The target is a putative Se/S carrier protein-like domain-containing protein from Bacillota.

Target sequence: MHIHMSIILVLSSVTYALKSQELLKKNNIYASLTRSPAVKAVKGCGYGLLIPASQEMRAIQILQNAGVNIIGIIS

Starting nanobody, numbered sequentially along the chain: QGQLVESGGGLVQPGGSLRLSCADAGSISSKYPMAWYRQAPGKERELVARITSDGITFYADFVKGRFTISRDNAKSTLYLQMNSLKPEDTAMYYCARYDLSPSGLTMYWGQGTRVTVSA

This is the structural model for those sequences.
């Protein structure tokens, strides 16, 4: 059984990742950028946002309301 | 497109157990990650557990080994075995399916099943 404190939202580009990181910060969600092998497996030029697992729903809603497409979720 | 229908909720004493089920009438849940979320009165909906299409599980920290997510792909059904229930587990429990595509994520939700833990 795995208990994880964070999750990764995969976005299609660095531009979207940076925009999303700033938007989440404005909403008090602090995300780190990552390009781990798992993120690259979803999309080679994609970027991951590492966020607290407890904030997953808020983060998804904020990004989708802003028109940002989430193309992967990694735990 | 299929509809998610939760069942198995109810009233239980502290320390008790419940098994939640979520049926996907469209029978496509085996392709997608699925999860249980919960929402207590006055609080935001929060992730409880997630399972990938190939069976990798994730649990929120508050679960602390008390709940087990599983899926039966033959029945297109997601389960949450809830043991050692506490009053703070009282919430509406929702099944979710993560429809991931190149164009983005769409979240599909059931209507929820109520769990009440009280003496």
């Amino acid at each position: 059984m795995h208990i994880h404190m964070s999750i990764i939202l995969v976005l299609s580009s660095v531009t979207y990742a940076l925009k999303s990181q700033e938007l989440l910060k404005k909403n008090n969600i602090y995300a780190s950028l990552t390009r781990s092998p798992a993120v690259k497996a979803v999309k080679g030029c994609g970027y991951g946002l590492l966020i607290p697992a407890s904030q997953e729903m808020r983060a998804i809603q904020i990004l989708q309301n802003a028109g940002v497409n989430i193309i992967g979720i990694i735990s | 497109q299929g509809q998610l229908v939760e069942s198995g909720g109810g009233l239980v004493q502290p320390g008790g157990s419940l098994r939640l089920s979520c049926a996907d009438a469209g029978s496509i849940s085996s392709k997608y990650p699925m999860a249980w979320y919960r929402q207590a009165p006055g609080k935001e909906r929060e992730l409880v557990a997630r399972i990938t299409s190939d069976g990798i599980t994730f649990y929120a920290d508050f679960v602390k080994g008390r709940f087990t997510i599983s899926r039966d792909n033959a029945k297109s059904t997601l389960y949450l075995q809830m043991n050692s229930l506490k009053p703070e587990d009282t919430a509406m429990y929702y099944c979710a399916r993560y429809d991931l595509s190149p164009s983005g994520l769409t979240m599909y939700w059931g209507q929820g099943t109520r769990v009440t833990v009280s003496a």

All structures and outcomes here are computed predictions, unverified by measurement.

## Variant 1: R50G

Is it true that R50G, in CDR2, would leave binding unaffected?

Prediction: No, binding is expected to drop sharply. The binder's Arg50 forms a salt bridge with target Glu56 and a hydrogen bond to target Ser75. Glycine has no side chain to supply either, which probably explains why the variant cannot be placed reliably on the target.

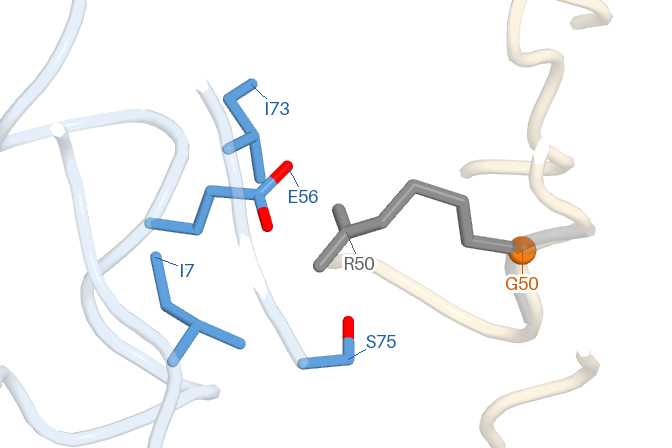
R50G laid onto the earlier pose, with the old side chain in gray, the new residue in orange and target Ile7, Glu56, Ile73 and Ser75 in blue. The close-ups each come from a single predicted structure, whose polar contacts are dashed; the description keeps to bonds found in a majority of the models.

## Variant 2: Y98F

Is Y98F, in CDR3, affinity-enhancing, affinity-reducing or affinity-neutral?

Prediction: Affinity-reducing, as modelled. The binder's Tyr98 rests against target Ile73 and hydrogen-bonds to target Glu56. Phenylalanine keeps the ring but lacks the hydroxyl, which may help seat the starting design, although the variant's own placement is uncertain.

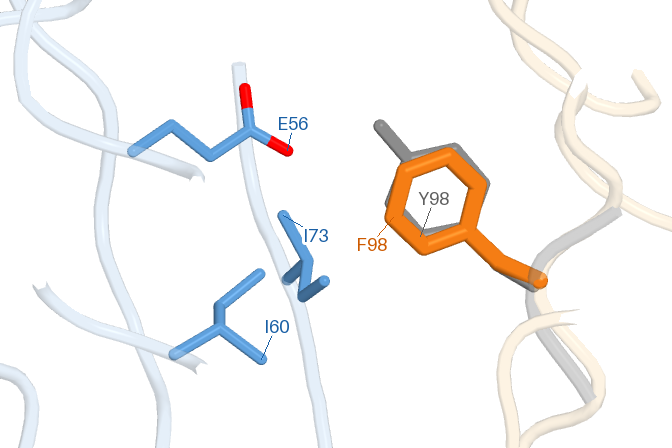
Y98F beside target Glu56, Ile60 and Ile73.

## Variant 3: Y59N, Y98F, L105R

Is this binder improved by Y59N, Y98F and L105R together?

Prediction: It appears not; computed binding worsens greatly, and no dependable arrangement emerges. In CDR3, Leu105 nestles against target Ile60 and Ile70, while its backbone hydrogen-bonds to target Gln64 and the Ile70 backbone. Charged arginine may suit that greasy patch poorly. However, the binder also loses the Tyr98 hydroxyl and CDR2's Tyr59, which grazes target His4, so no single cause is isolated.

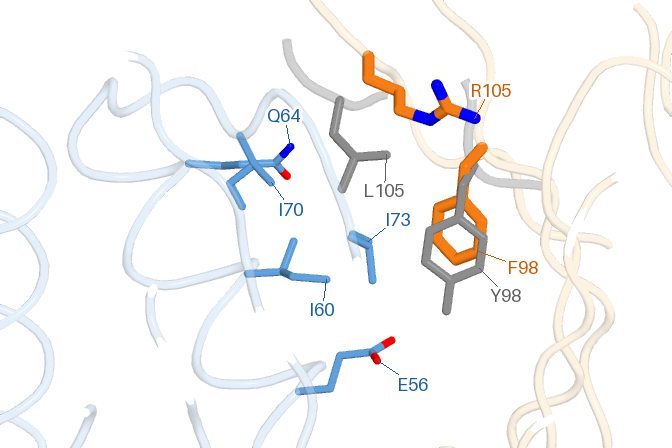
L105R and Y98F laid onto the earlier pose, with target Glu56, Ile60, Gln64, Ile70 and Ile73.

## Variant 4: L100F

Would swapping the running best for the L100F variant improve our hit against the target?

Prediction: Yes, a large predicted improvement. In CDR3, Leu100 reaches only target Gly72, whereas Phe100 spreads across target Ile70, Ile71, Gly72 and Ile73. A broad, flat ring plausibly suits the surface that glycine leaves open among the isoleucines. The hydrogen bond from binder Tyr98 to target Glu56 disappears, so it seems dispensable here. This variant becomes the running best.

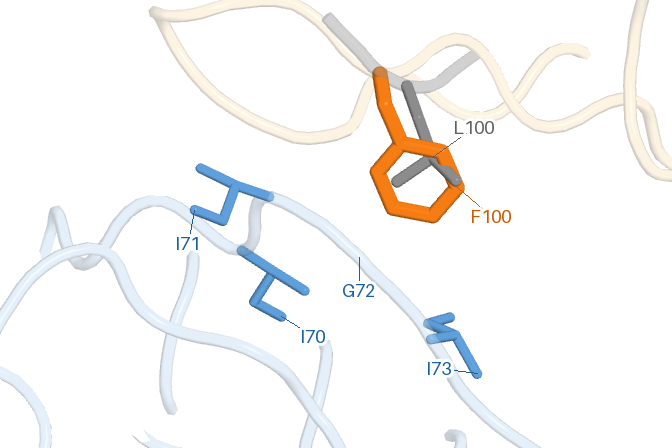
L100F with target Ile70, Ile71, Gly72 and Ile73.

## Variant 5: I56S

Could you help me understand how I56S, in CDR2, affects recognition of the target?

Prediction: Modelled recognition improves. Neither isoleucine nor the small, polar serine keeps in contact with the target, so direct contacts do not explain the gain. Elsewhere, the binder's framework Asp61 acquires a hydrogen bond to the backbone of target Met5, which may reflect an indirect effect. I56S joins L100F in the running best.

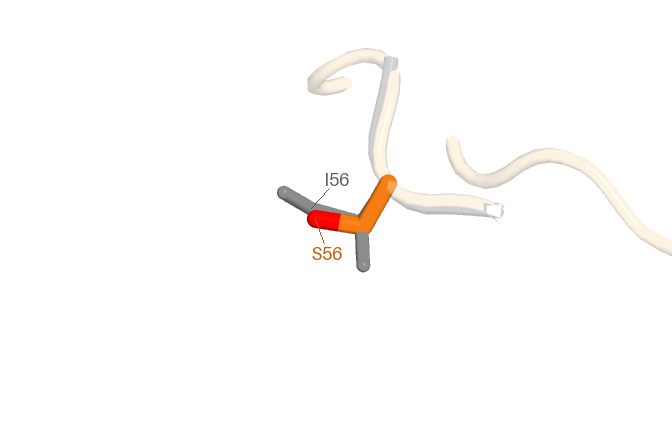
I56S, with no target residue near enough to be drawn.

## Variant 6: S103G

Is the S103G variant a stronger or weaker binder than the running best?

Prediction: Neither; it is expected to be about on par. Serine and glycine at this CDR3 position both merely brush target Asn69, so the side chain probably contributes little. Binder Asp61 loses its hydrogen bond to target Met5 at no evident cost. The running best is unchanged.

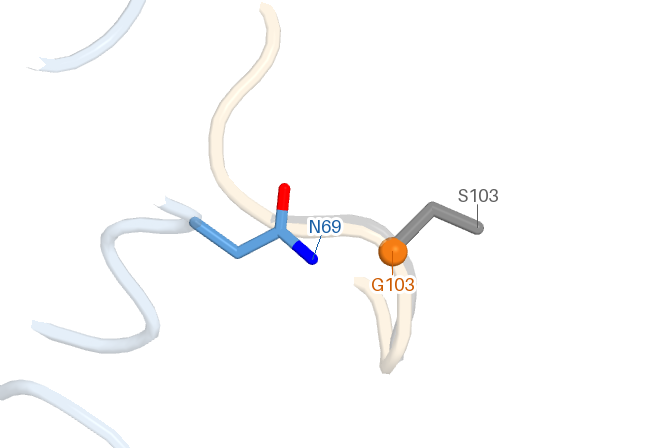
S103G beside target Asn69.

## Variant 7: F58S

Is it true that F58S would leave binding unaffected?

Prediction: No, computed binding falls steeply. In CDR2, Phe58 sits among target Met5, Ile7, Ala53 and Ser75. Serine instead meets target His2 and His4, hydrogen-bonding to the latter. Binder Leu47 and Tyr59 also gain contacts at the target's N-terminus, while binder Asp61 loses its bond to Met5. The new contacts apparently cannot replace a ring filling a largely hydrophobic site.

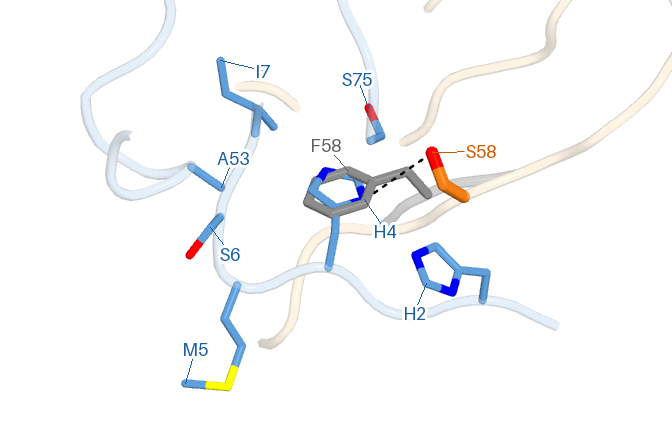
F58S with target His2, His4, Met5, Ile7, Ala53 and Ser75.

## Variant 8: F100I

How would you categorise F100I: affinity-enhancing, affinity-reducing or affinity-neutral?

Prediction: Strongly affinity-reducing in the model. Isoleucine retains contact with target Ile71 and Gly72 but gives up Ile70 and Ile73, and binder Asp61 loses its bond to target Met5. Hydrophobicity alone seems insufficient, since the branched side chain covers less of this stretch than the ring does.

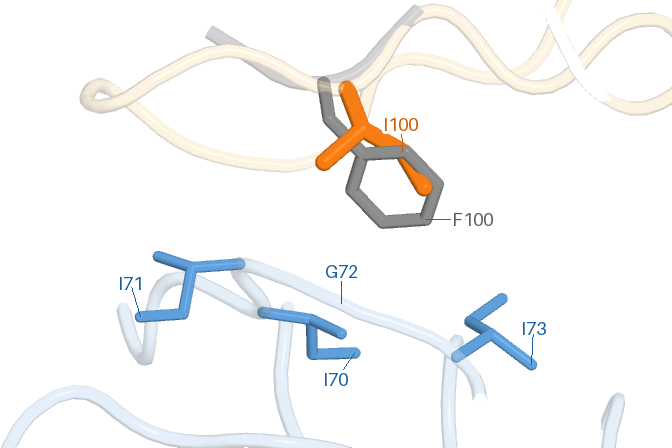
F100I beside target Ile70, Ile71, Gly72 and Ile73.

## Variant 9: R50N, F58Y, M107F

Is this binder improved by combining R50N, F58Y and M107F?

Prediction: It appears not; predicted binding is far worse, and the new contacts are uncertain. Asparagine cannot reproduce Arg50's salt bridge to target Glu56, and tyrosine adds a hydroxyl at Phe58's mostly nonpolar site. In CDR3, a rigid ring replaces the flexible Met107 that lies against target Met57 and Ile60. Any of these could contribute.

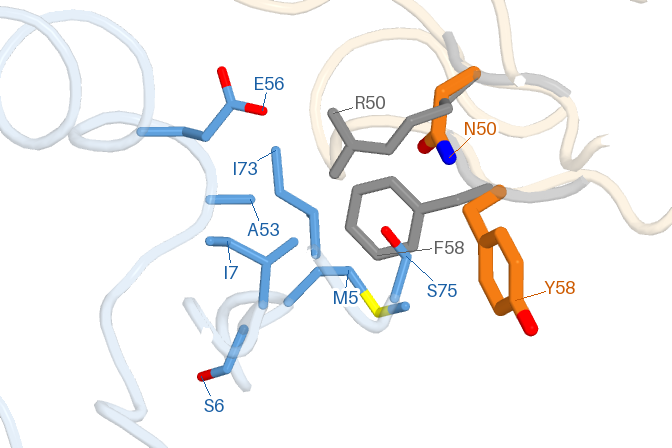
F58Y and R50N laid onto the earlier pose, with target Met5, Ile7, Ala53, Glu56 and Ser75.

## Variant 10: Y59E, Y98K, F100D

Would swapping the running best for the Y59E, Y98K and F100D variant improve our hit?

Prediction: No, a major computed setback, with no trustworthy placement. Binder Tyr59 only skims target Met5, but Tyr98 and Phe100 together cover the target from Ile70 to Ile73. Burying charges against that nonpolar stretch is probably costly, though the substitutions' effects cannot be separated.

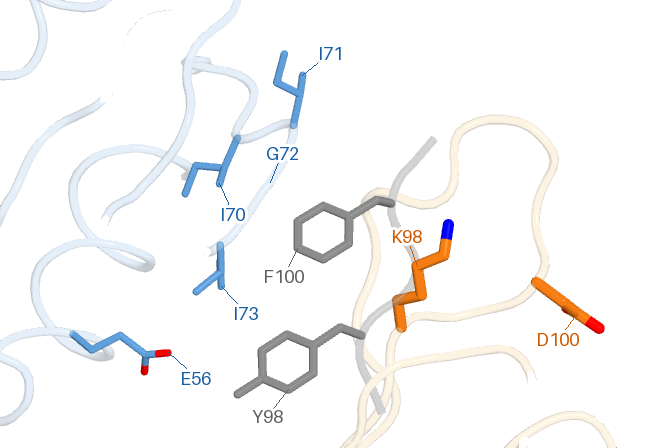
F100D and Y98K laid onto the earlier pose, with target Glu56 and Ile70 through Ile73.

## Variant 11: F58H, Y98R, L105Q

What do F58H, Y98R and L105Q together do to recognition of the target?

Prediction: Recognition is expected to suffer badly. Binder Phe58, Tyr98 and Leu105 each lean on target isoleucines, including Ile7, Ile73 and Ile60 respectively. Every replacement is more polar, which may weaken hydrophobic packing across the interface, but the complex is too uncertain to show how.

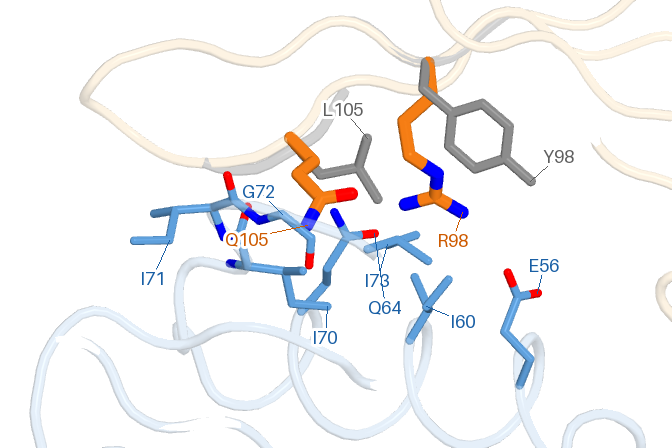
L105Q and Y98R laid onto the earlier pose, with target Glu56, Ile60, Gln64, Ile70 and Ile73.

## Variant 12: Y98N

Is the Y98N variant a stronger or weaker binder than the running best?

Prediction: Weaker, as modelled. The short, polar asparagine hardly reaches target Ile73, where the tyrosine rests. Binder Arg50 picks up contact with Ile73, but this apparently does not make up for the missing ring.

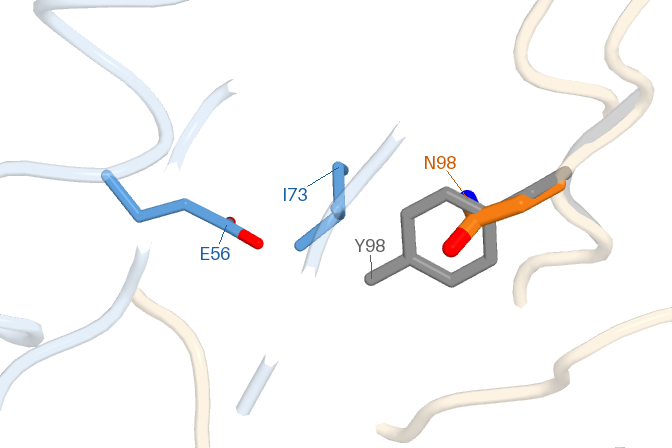
Y98N with target Glu56 and Ile73.

## Variant 13: R50N, F100I, L105S

Is it true that R50N, F100I and L105S would leave binding unaffected?

Prediction: No, predicted binding drops greatly, and the binder finds no clear position. F100I is already damaging alone. Here the binder also gives up the charge that pairs with target Glu56 and the leucine that meets target Ile60 and Ile70. These losses may add to the harm, but their shares are unknown.

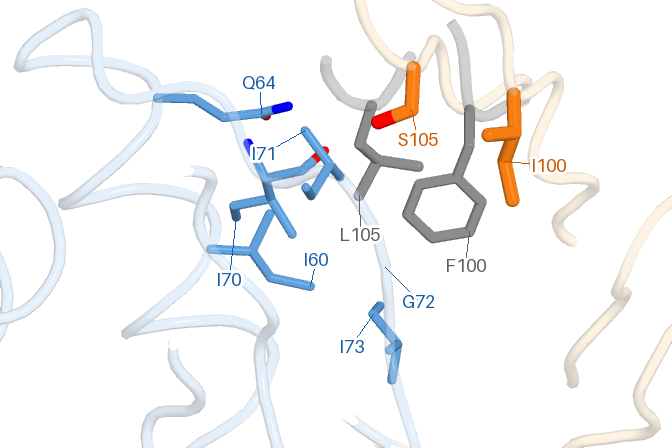
F100I and L105S laid onto the earlier pose, with target Ile60, Gln64 and Ile70 through Ile73.

## Variant 14: P102S, S103G, M107I

Is the CDR3 combination P102S, S103G and M107I affinity-enhancing, affinity-reducing or affinity-neutral?

Prediction: Affinity-enhancing, as computed. Binder Ser102 loses proline's faint touch on target Asn69, and Gly103 brushes target Ile71 as well as Asn69. Binder Ile107 only grazes target Met57, whereas methionine lies against both Met57 and Ile60. These contacts do not explain the gain. A more flexible loop might settle better, but no single substitution can be credited, and S103G alone is neutral. All three enter the running best.

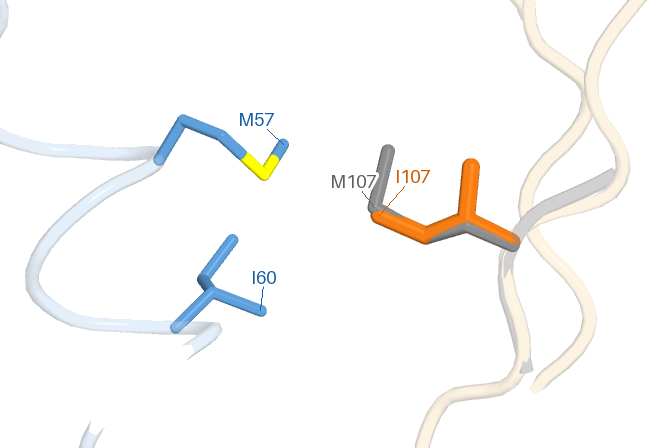
M107I beside target Met57 and Ile60.

## Variant 15: F100Y

Is this binder improved by F100Y?

Prediction: It appears not; expected binding stays about the same. Tyrosine still covers target Ile71 and Gly72, trading packing against Ile70 and Ile73 for a hydrogen bond to the Ile73 backbone. The exchange seems even, suggesting that either ring serves. The running best keeps Phe100.

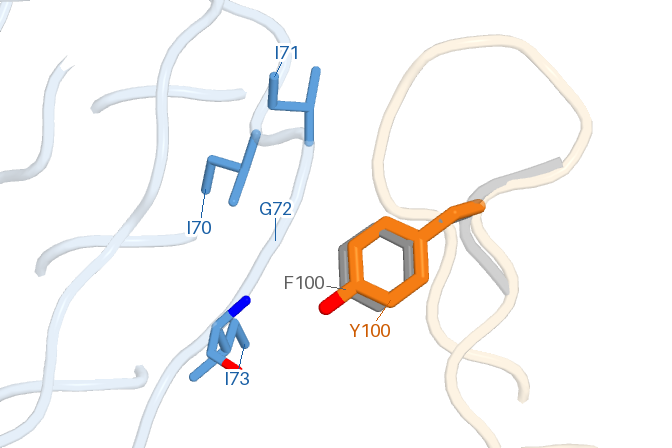
F100Y with target Ile70, Ile71, Gly72 and Ile73.

## Variant 16: F58K

Would swapping the running best for the F58K variant improve our hit?

Prediction: No, a large predicted setback. Lysine still reaches target Met5 and Ser75 and adds a hydrogen bond to the Ser75 backbone, while binder Ile107 gains contact with target Met57. Yet, like serine, lysine loses target Ile7 and Ala53, suggesting that this nonpolar packing outweighs an extra hydrogen bond.

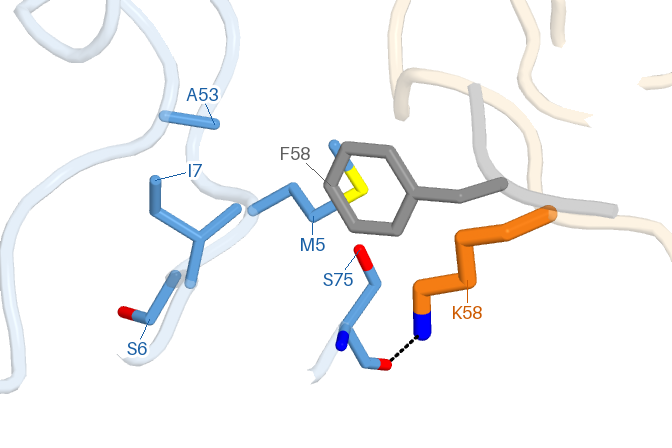
F58K with target Met5, Ser6, Ile7, Ala53 and Ser75.

## Variant 17: F58N, F100L, L105F

Could you help me understand how F58N, F100L and L105F affect recognition?

Prediction: Modelled recognition suffers severely, leaving the binding geometry unresolved. The binder loses the ring facing target Ile7 and Ala53 and returns to the less favored leucine over target Gly72. Either could account for the drop, so it remains unclear whether a bulkier Phe105 fits against target Ile60 and Ile70.

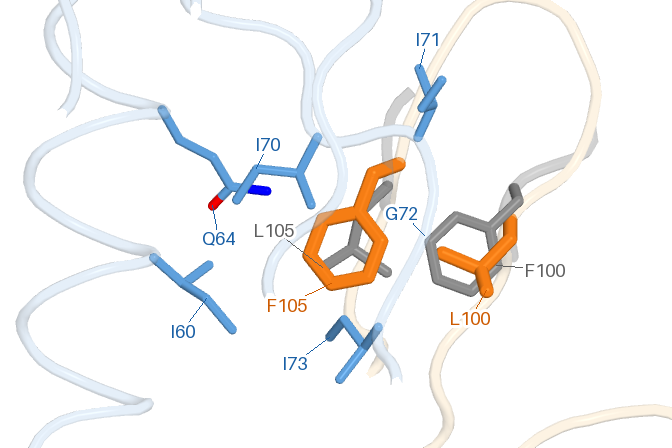
L105F and F100L with target Ile60, Gln64 and Ile70 through Ile73.

## Variant 18: F100E

Is the F100E variant a stronger or weaker binder than the running best?

Prediction: Much weaker in the model. Glutamate keeps contact with target Gly72 and hydrogen-bonds to the Ile73 backbone, but forfeits the ring's packing against the isoleucines. Binder Leu105 gains contact with target Ile73, while Phe58's packing and Asp61's hydrogen bond at target Met5 are lost. Tyr100 bonds to the same backbone without penalty, so the likely problem is exchanging a ring for a charge.

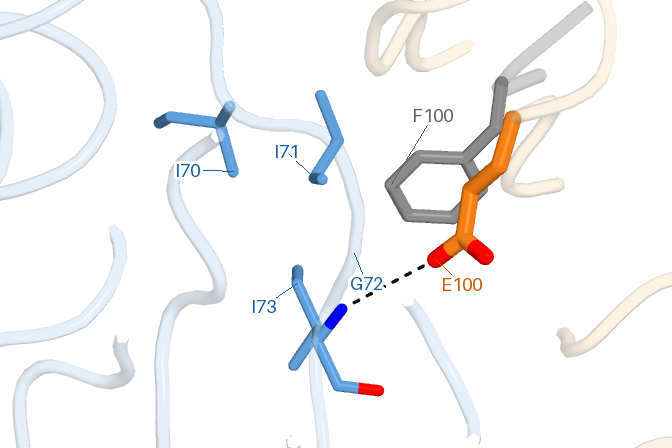
F100E beside target Ile70, Ile71, Gly72 and Ile73.

## The overall best

Variant 14 ranks highest and is predicted to bind far better than the start, with a confidently modelled interface. It carries I56S, L100F, P102S, S103G and M107I.

Its sequence: QGQLVESGGGLVQPGGSLRLSCADAGSISSKYPMAWYRQAPGKERELVARITSDGSTFYADFVKGRFTISRDNAKSTLYLQMNSLKPEDTAMYYCARYDFSSGGLTIYWGQGTRVTVSA

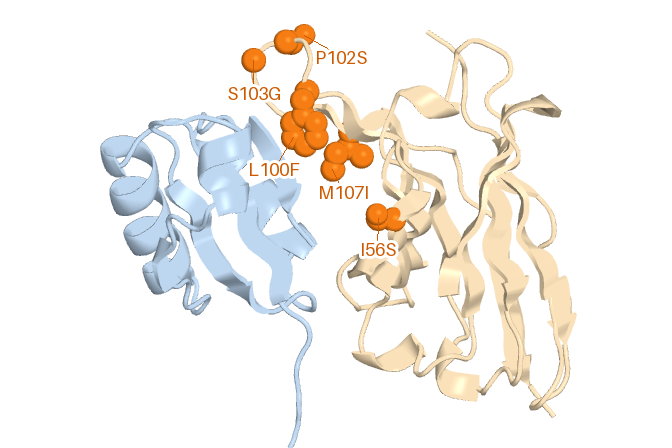
The whole final complex, with the target in pale blue, the binder in pale orange and side chains that differ from the start as orange spheres.

## What this target wants

The predictions favor aromatic rings on the target's nonpolar patches: phenylalanine at binder position 58 against target Met5, Ile7 and Ala53, and phenylalanine or tyrosine at position 100 over target Ile71 and Gly72. They also favor Arg50, pairing with target Glu56, and tyrosine over phenylalanine or asparagine at position 98, beside target Ile73.

Binder Leu105 supplies hydrophobic packing and backbone hydrogen bonds, although it is never varied alone. The framework adds support that no variant tests: Tyr37 hydrogen-bonds to target Glu56, Glu44 forms a salt bridge with target Arg58, and Trp109 rests on target Met57. Binder Ser56 and the combination of Ser102, Gly103 and Ile107 are favored for less clear reasons.

The predictions argue against removing the Arg50 side chain, and against replacing the rings at binder positions 58 and 100 with smaller or charged side chains, even when the replacement offers a new hydrogen bond.